The target is a TOBE domain-containing protein from a Kiritimatiellia bacterium.

Target sequence: MNFFTGTIEPAEGGLWFNEGGFRVRLSDELAARADAWSGKEVVFGIRPEDIADTLYVGNPAPDHCLKARVDVIEPMGAEVFIYFTTGRHSFVARMNTTEQAEVNQELSLIFSMKKAHLFHPETGARLA

Starting binder sequence: GPEEILRRLEELVAQARRLAREGRPFDPAEFYRAFERVLRVFPHLRLQARAFDYARDDEEQVEVAMSFRHRVRREIERLAAQ

Here is the predicted structure of the unmutated complex.
């Protein structure tokens, strides 16, 4: 699971996770559990399998998208692990070997926000 | 030193990947011991190390260890560039 430190922020009729370099809108289920954390620091979690390149996604929801730069590409047979940086955080995505990426390339990525998690910034306890 | 800690972590990852390809279990306790050594040098990586506790199976544990090894390598490179 990848971890990002950032803040919960109300905007556009919903709650968002603001990493500082990108924002992603929480699902309604996650937002309902995160309301008490509005304006506060949290840890956002998402698994490598729940991250995709928007190039290979039909009609990607803009509220779930971010930009990140490819740092390392590690082949794993039928899959590839691509390590990214946002400048503030490093993370990894598990992608198909037929998808093309190059080191130092900036990609537009989408998170499966229904699979996202929140954690307490000090204890690491799961909030939702 | 830090390079020795990284070398040990790389050895454990390589071993765990071989065992996973063979359908054989690996001992997670060796990873916890290696992570403790890392966290004495890089305590700010504590949350990333805890990702190992959230792994659902052995395959995901290997994925977390690979990611953590990559993060440790970057921290060592950062120190060397000072």
């Amino acid at each position: 699971m990848n971890f990002f430190t950032g803040t919960i922020e109300p905007a556009e009729g919903g709650l968002w996770f603001n990493e500082g370099g990108f924002r992603v809108r929480l699902s309604d289920e996650l937002a309902a559990r995160a309301d008490a954390w509005s304006g506060k620091e949290v840890v956002f979690g998402i698994r490598p399998e729940d991250i995709a390149d928007t190039l290979y996604v039909g009609n990607p929801a803009p509220d779930h998208c971010l930009k990140a730069r490819v740092d390392v590409i590690e082949p794993m047979g039928a899959e590839v692990f691509i390590y990214f940086t946002t400048g503030r955080h490093s993370f990894v995505a598990r992608m198909n070997t037929t998808e093309q990426a190059e080191v130092n390339q900036e990609l537009s990525l989408i998170f499966s926000m229904k699979k996202a998690h929140l954690f307490h910034p000090e204890t690491g306890a799961r909030l939702a | 030193g830090p390079e020795e800690i990284l070398r040990r972590l790389e050895e454990l990852v390589a071993q765990a990947r071989r065992l996973a390809r063979e359908g054989r279990p690996f001992d997670p306790a060796e990873f916890y011991r290696a992570f403790e050594r890392v966290l004495r040098v890089f305590p700010h990586l504590r949350l990333q190390a805890r990702a190992f506790d959230y792994a659902r199976d052995d395959e995901e544990q290997v994925e977390v260890a690979m990611s953590f090894r990559h993060r440790v390598r970057r921290e060592i490179e950062r120190l060397a560039a000072q």

All structures and effects described here are computed predictions, and none comes from a binding measurement.

The starting binder is the first baseline. Its Arg50 hydrogen-bonds to the backbone of target Thr123 and rests against Gly124, while its Arg56 lies against target Arg47 and forms a salt bridge with Glu49. What happens with tyrosine in place of Arg50 and tryptophan in place of Arg56?

Prediction: Binding is predicted to weaken greatly, and the model cannot place the binder reliably. Losing the polar contacts may be responsible, though neither mutation can be singled out.

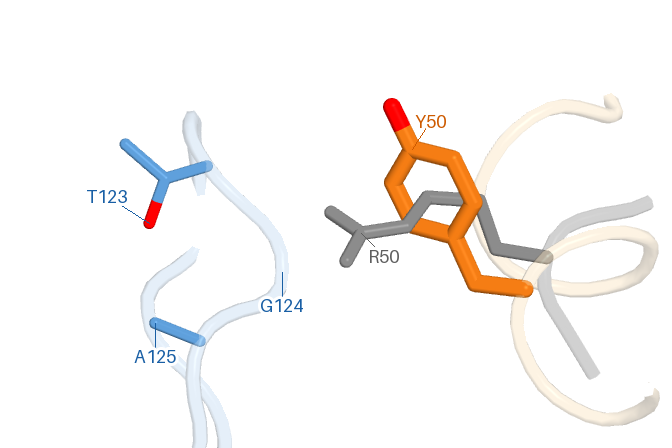
Tyrosine in place of Arg50 near target Thr123 and Gly124, with the old side chain gray, the new one orange and target residues blue. Each close-up shows one of several predicted models, with close polar atoms joined by dashes; only those that persist from model to model count as bonds in the text.

Binder Leu47 packs against target Phe3 and Val43, and binder Arg74 pairs with target Asp71. What follows from alanine in place of Leu47 and tyrosine in place of Arg74?

Prediction: The predicted effect is strongly negative. Ala47 only grazes Phe3, and Tyr74 hardly reaches Asp71. Hydrophobic packing and a salt bridge disappear together, and both losses could matter.

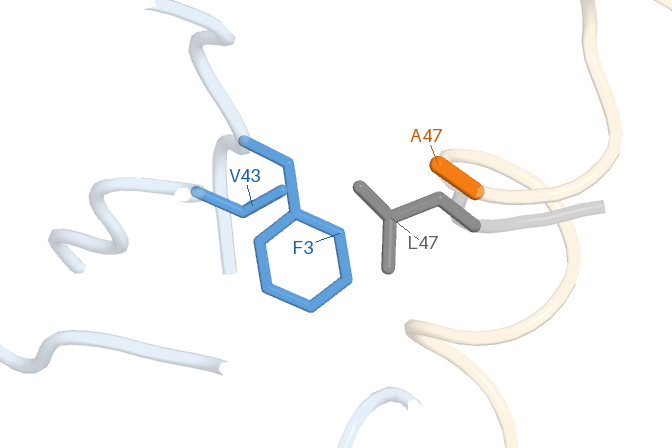
Alanine in place of Leu47, beside target Phe3 and Val43.

In helix 4, binder Met66 lies against target Glu74, Met76 and Phe81. How does arginine in place of Met66 fare?

Prediction: This design is predicted to bind better and becomes the baseline. Arg66 keeps the Met76 contact and forms a salt bridge with Glu74, while binder Arg17 loses its own. A long side chain with a charged tip plausibly suits this partly greasy, partly acidic patch.

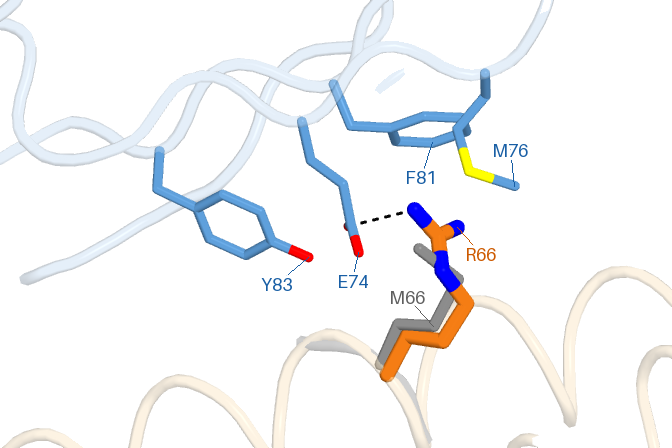
Arginine in place of Met66, among target Glu74, Met76 and Phe81.

Binder Glu60 lies along target Arg47 and forms a salt bridge with it. What does arginine in place of Glu60 do?

Prediction: It is expected to hurt badly, leaving no dependable binding arrangement. The charge reversal probably turns attraction to Arg47 into repulsion.

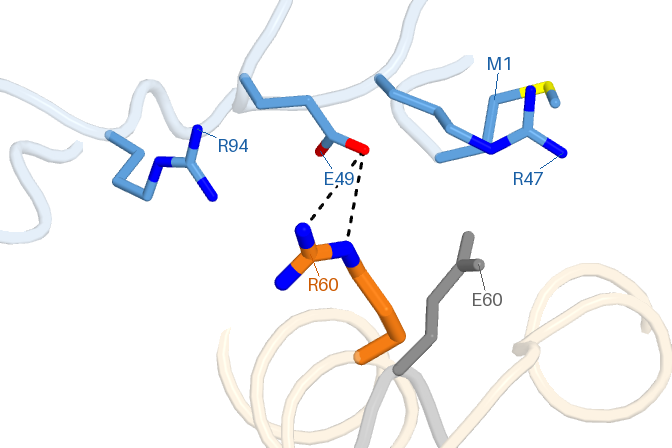
Arginine in place of Glu60, near target Arg47, Glu49 and Arg94.

Binder Tyr54 packs against target Phe3 and Phe119, hydrogen-bonds to the Gly124 backbone and uses its own backbone to bond with Arg47. Binder Arg66 contacts target Glu74 and Met76. What about tryptophan in place of Tyr54 and asparagine in place of Arg66?

Prediction: The variant is much less likely to bind, by the model. Trp54 keeps the aromatic packing but loses both hydrogen bonds. Asn66 hydrogen-bonds to target Glu74 and Tyr83 but leaves Met76. These losses seem to outweigh new salt bridges from binder Arg17 and Arg73.

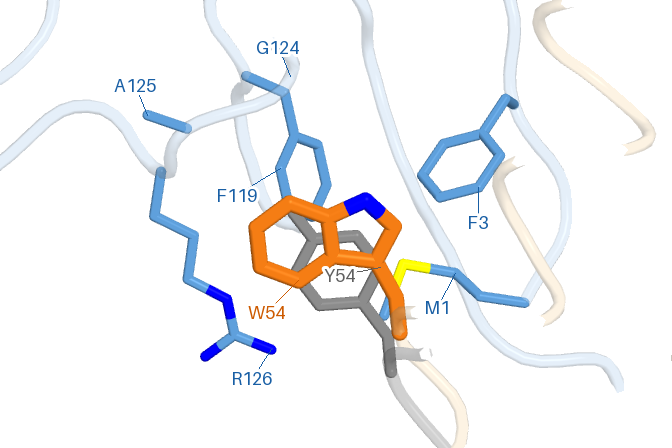
Tryptophan in place of Tyr54, beside target Phe3, Phe119 and Gly124.

Binder Ala51 sits against target Phe3, and binder Arg56 pairs with target Glu49. What comes of isoleucine in place of Ala51 and methionine in place of Arg56?

Prediction: A large weakening of binding is predicted, with no trustworthy placement on the target. Isoleucine may crowd Phe3, and methionine cannot form a salt bridge.

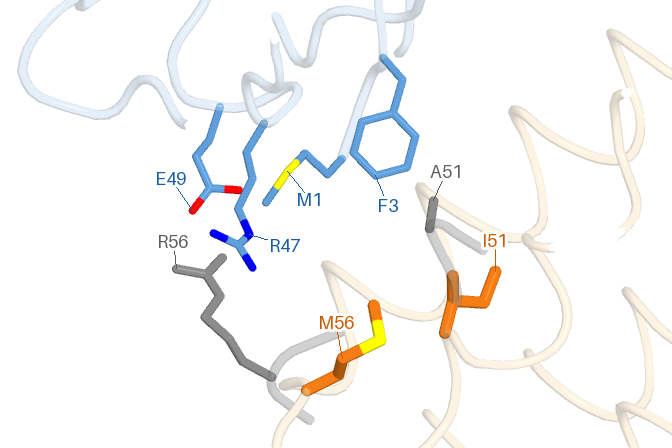
Isoleucine in place of Ala51 and methionine in place of Arg56, overlaid on the earlier design's pose near target Phe3, Arg47 and Glu49.

Binder Arg50, Ala51 and Arg74 contact target Thr123, Phe3 and Asp71, respectively. What happens with histidine in place of Arg50, proline in place of Ala51 and histidine in place of Arg74?

Prediction: This combination is predicted to bind far worse. The histidines scarcely reach their partners. Pro51 still meets Phe3, but binder Leu47 and Tyr54 lose it, perhaps because proline distorts helix 3.

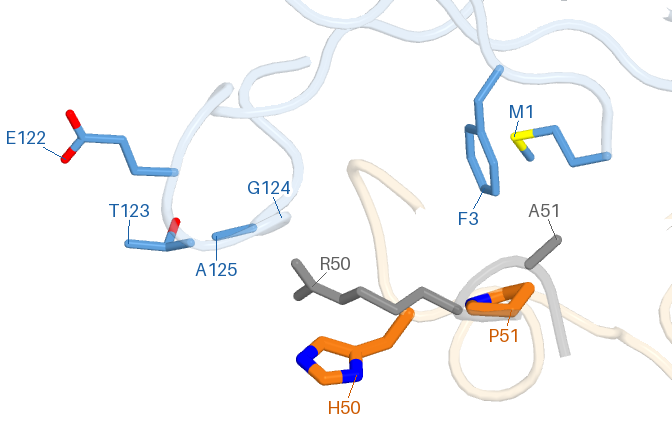
Histidine in place of Arg50 and proline in place of Ala51, near target Phe3 and Thr123.

Binder His44 has no lasting target contact, and binder Ser67 brushes target Tyr83 and Val92. What is the effect of alanine in place of each?

Prediction: The pair is expected to help, and both mutations join the baseline. Neither alanine adds a contact, although binder His70 gains a hydrogen bond to target Asp71. Alanine's preference for helices may contribute, but the contacts offer little explanation.

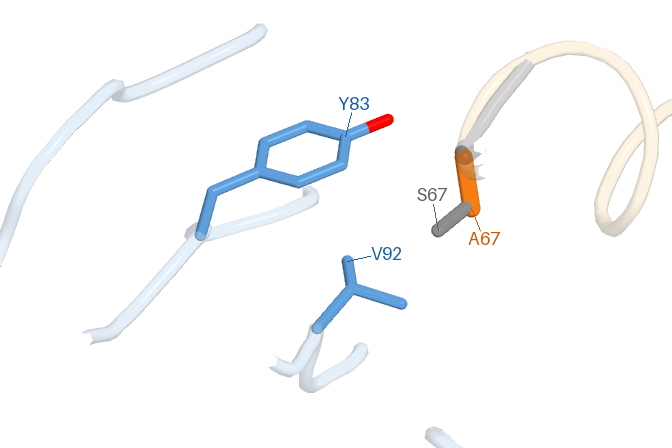
Alanine in place of Ser67, near target Tyr83 and Val92.

Binder Ala34 makes no steady target contact. Binder His70 bonds to target Asp71 and packs against Val72 and Tyr83, and binder Arg74 also pairs with Asp71. What about methionine in place of Ala34, tyrosine in place of His70 and lysine in place of Arg74?

Prediction: Predicted binding is essentially unchanged, so the baseline stays. Tyr70 and Lys74 reproduce the old contacts, and Met34 adds none. Binder Arg71 gains a hydrogen bond to the backbone of target Ser90, without evident benefit.

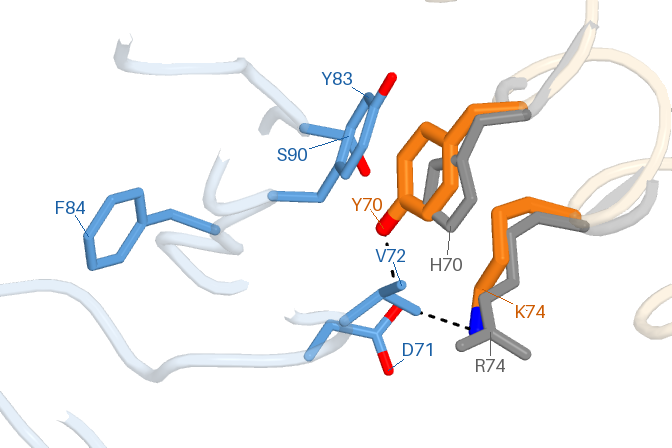
Tyrosine in place of His70 and lysine in place of Arg74, near target Asp71, Val72 and Tyr83.

What does tyrosine in place of His70 do alone, at that same contact with target Asp71, Val72 and Tyr83?

Prediction: The predicted effect is neutral, and the mutation is not kept. Tyr70 retains the hydrogen bond and packing, while binder Gln48 and Arg71 gain bonds to the target backbone at Phe3 and Ser90. Either polar ring appears to serve here.

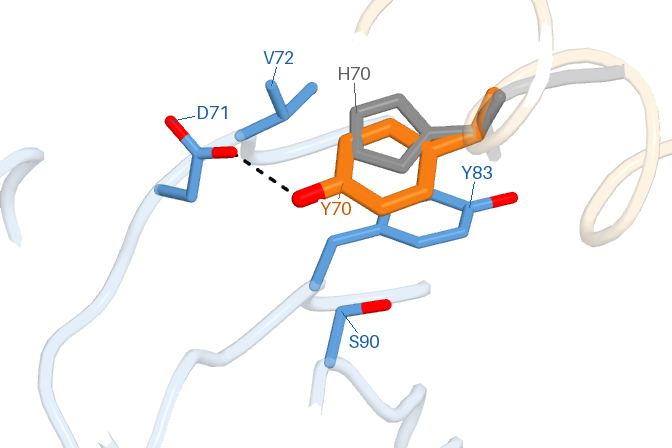
Tyrosine in place of His70, beside target Asp71, Val72, Tyr83 and Ser90.

Binder Arg17 rests on target Met76, while binder Arg50 and His70 hydrogen-bond to target Thr123 and Asp71. What follows from tryptophan in place of Arg17, glutamine in place of Arg50 and isoleucine in place of His70?

Prediction: Together they are predicted to weaken binding. Trp17 and Ile70 preserve the packing, but the hydrogen bonds at positions 50 and 70 vanish, which may explain the decline.

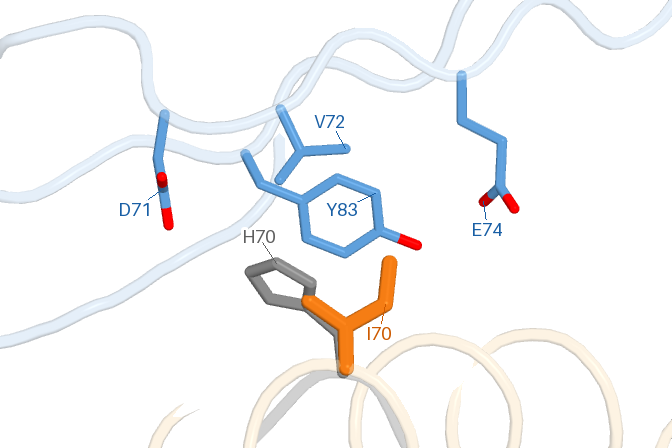
Isoleucine in place of His70, near target Asp71, Val72 and Tyr83.

Binder Arg56 lies against target Arg47 and pairs with Glu49. How does lysine in place of Arg56 compare?

Prediction: The lysine variant is predicted to bind worse. It makes the same contacts, so these do not explain the result. Arginine's flat, broad tip may fit this site better.

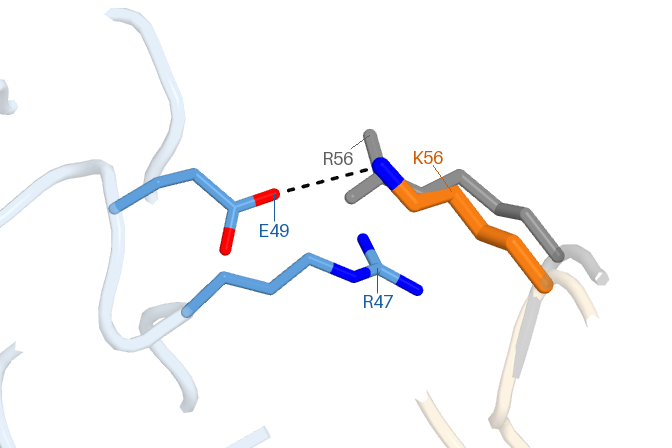
Lysine in place of Arg56, beside target Arg47 and Glu49.

Binder Ala51 touches target Phe3, and binder Arg66 and Arg74 pair with target Glu74 and Asp71. What happens with tyrosine in place of Ala51, tyrosine in place of Arg66 and histidine in place of Arg74?

Prediction: The set is expected to hurt severely, and the model finds no convincing complex. Crowding at Phe3 and the loss of two salt bridges are possible causes.

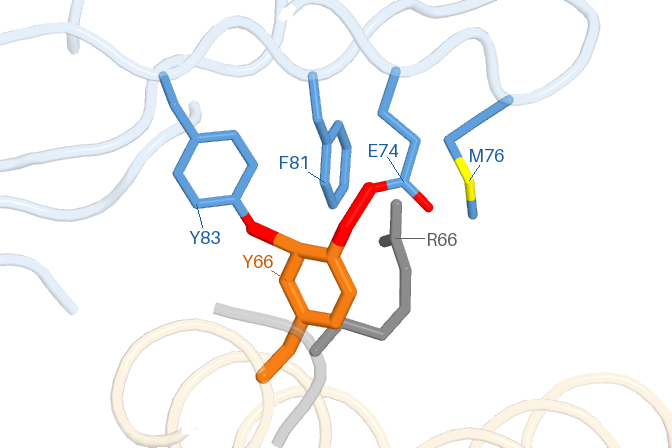
Tyrosine in place of Arg66, near target Glu74, Met76, Phe81 and Tyr83.

Binder Leu47 contacts target Phe3 and Val43, binder Arg56 contacts target Arg47 and Glu49, and binder Val64 grazes target Met1. What about tryptophan in place of Leu47, tryptophan in place of Arg56 and serine in place of Val64?

Prediction: The design is far less likely to bind, by the model. Trp47 extends its contacts to target Phe119, Pro121 and Gly124, and Ser64 still grazes Met1. Trp56 loses the Glu49 salt bridge, a plausible cost given the lysine result, though the mutations cannot be separated.

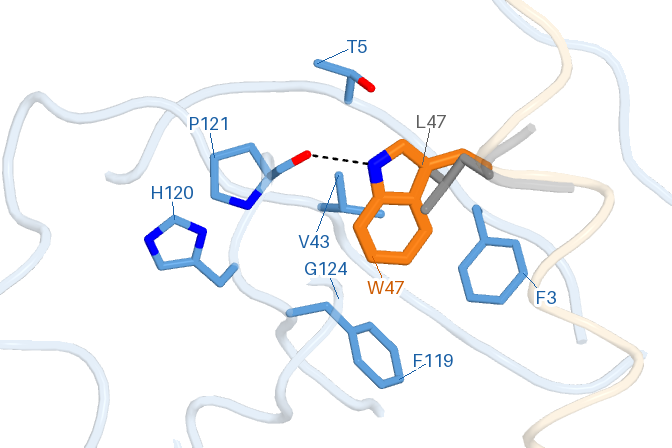
Tryptophan in place of Leu47, among target Phe3, Val43, Phe119 and Pro121.

Binder Glu36, in helix 2, has no steady contact with the target. What does aspartate in place of Glu36 do?

Prediction: Binding is predicted to stay about level, and the baseline stands. Asp36 keeps the charge and likewise makes no lasting contact.

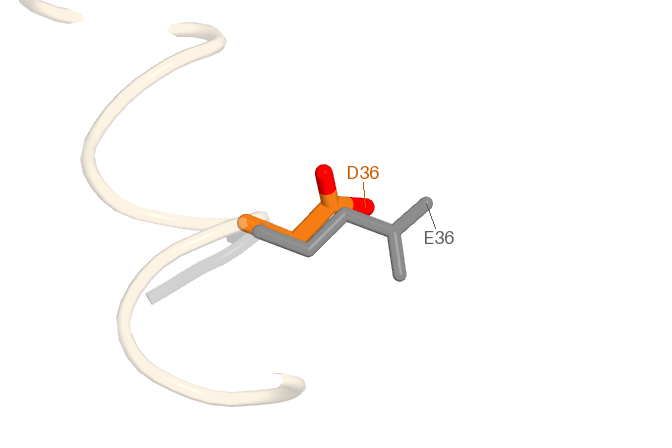
Aspartate in place of Glu36, with no target residue close enough to draw.

Binder Glu63 packs against target Phe81, close to the like charge of Glu49. What is the effect of arginine in place of Glu63?

Prediction: The predicted effect is sharply negative. Arg63 keeps the Phe81 contact but gains no salt bridge with Glu49. Target Arg94, which pairs with Glu63 in the starting design, may repel it.

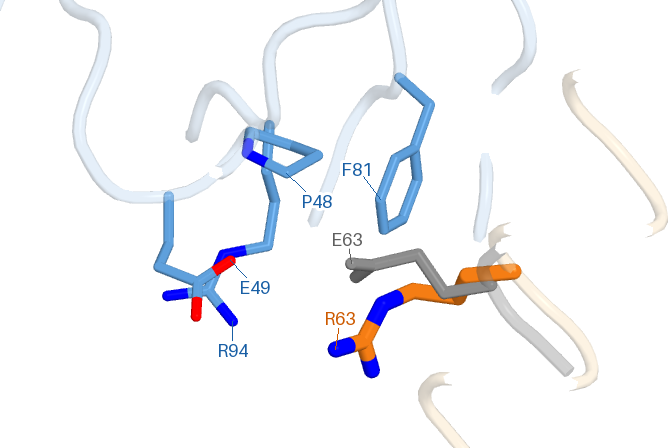
Arginine in place of Glu63, near target Glu49, Phe81 and Arg94.

Binder Arg66 pairs with target Glu74 and rests on Met76. What happens now with methionine in place of Arg66?

Prediction: The reversion is predicted to bind about as well, and arginine stays. Met66 gives up the salt bridge but packs against Met76 and Phe81. Arginine's earlier advantage therefore seems to depend on the surrounding design.

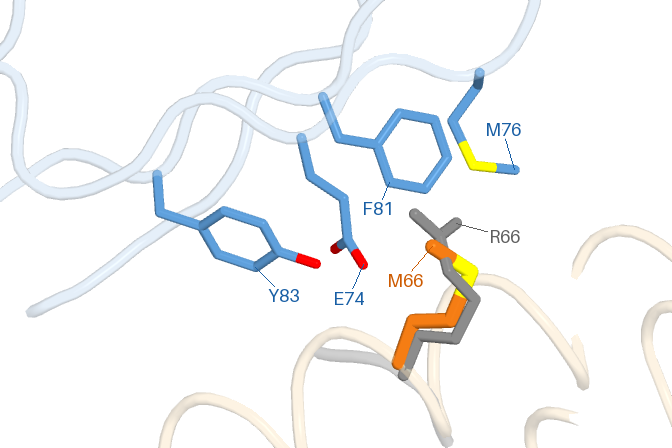
Methionine in place of Arg66, among target Glu74, Met76 and Phe81.

Binder Phe31 and Glu77 lack steady target contacts, while binder His70 meets target Asp71, Val72 and Tyr83. What comes of isoleucine in place of Phe31, tyrosine in place of His70 and arginine in place of Glu77?

Prediction: These mutations are predicted to strengthen binding, and all three enter the baseline. Arg77 forms a salt bridge with Asp71, Tyr70 also reaches target Ser90, and Ile31 makes no steady contact. Binder Gln48, Arg50 and Arg71 gain bonds to the target backbone. Since Tyr70 alone was neutral, the new salt bridge is a plausible contributor, but no variant isolates it.

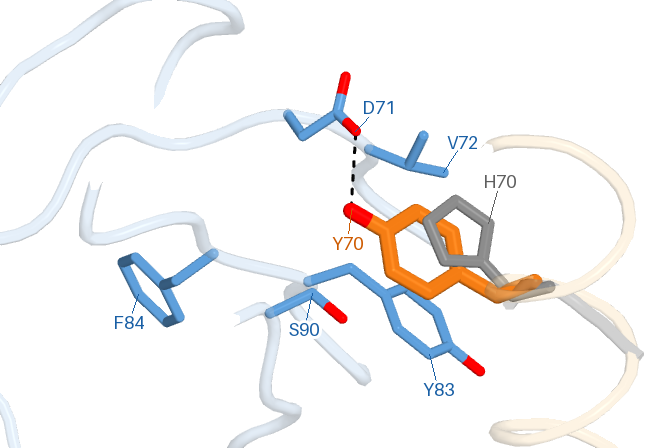
Tyrosine in place of His70, beside target Asp71, Val72, Tyr83 and Ser90.

Neither Pro2 nor Phe52 of the binder touches the target steadily. What about arginine in place of Pro2 and leucine in place of Phe52?

Prediction: No appreciable change in binding is predicted, and neither is kept. Both remain without steady contacts, and gains elsewhere, between binder Ala51 and target Met1 and between binder Arg74 and target Thr85, bring no clear advantage.

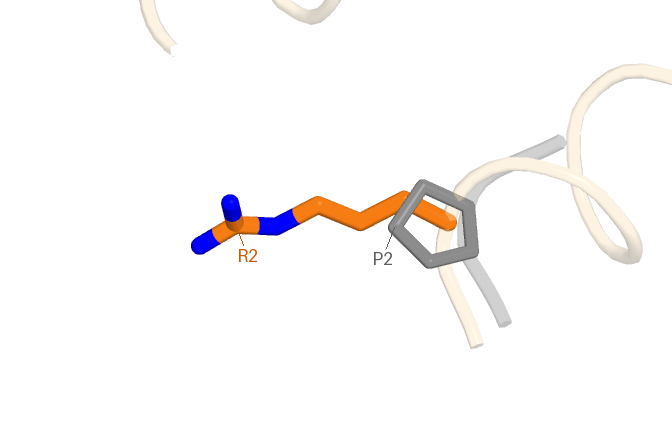
Arginine in place of Pro2, with no target residue near enough to show.

The best design carries Ile31, Ala44, Arg66, Ala67, Tyr70 and Arg77. It is predicted to bind far better than the starting binder, with a confidently modelled interface.

Final binder sequence: GPEEILRRLEELVAQARRLAREGRPFDPAEIYRAFERVLRVFPALRLQARAFDYARDDEEQVEVARAFRYRVRREIRRLAAQ

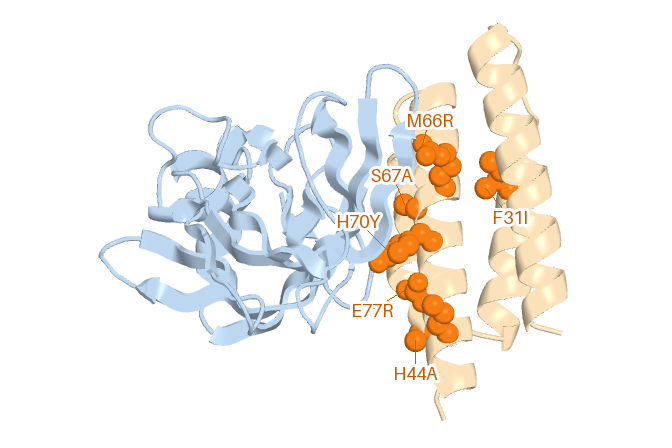
The final complex, with the target pale blue, the binder pale orange and side chains that differ from the start as orange spheres.

Against target Phe3, Val43 and Phe119, the predictions favor a binder with hydrophobic Leu47, small Ala51 and Tyr54, which combines packing with hydrogen bonding. Binder Arg50 reaches the nearby target backbone. These preferences are tentative, since those positions changed only in combinations.

The clearest preferences lie around target Arg47, Glu49 and Arg94, where the predictions favor binder Arg56 and acidic Glu60 and Glu63. Farther along helix 4, they favor long arginine or methionine at position 66 over target Met76, a hydrogen-bonding ring at 70 against target Asp71 and Tyr83, and positive side chains at 74 and 77 near target Asp71 and Ser90.

The predictions argue against reversing the charge at binder positions 60 or 63 and against replacing Arg56, even with lysine. Less firmly, they discourage bulk or proline at 51 and trading polar contacts for extra packing.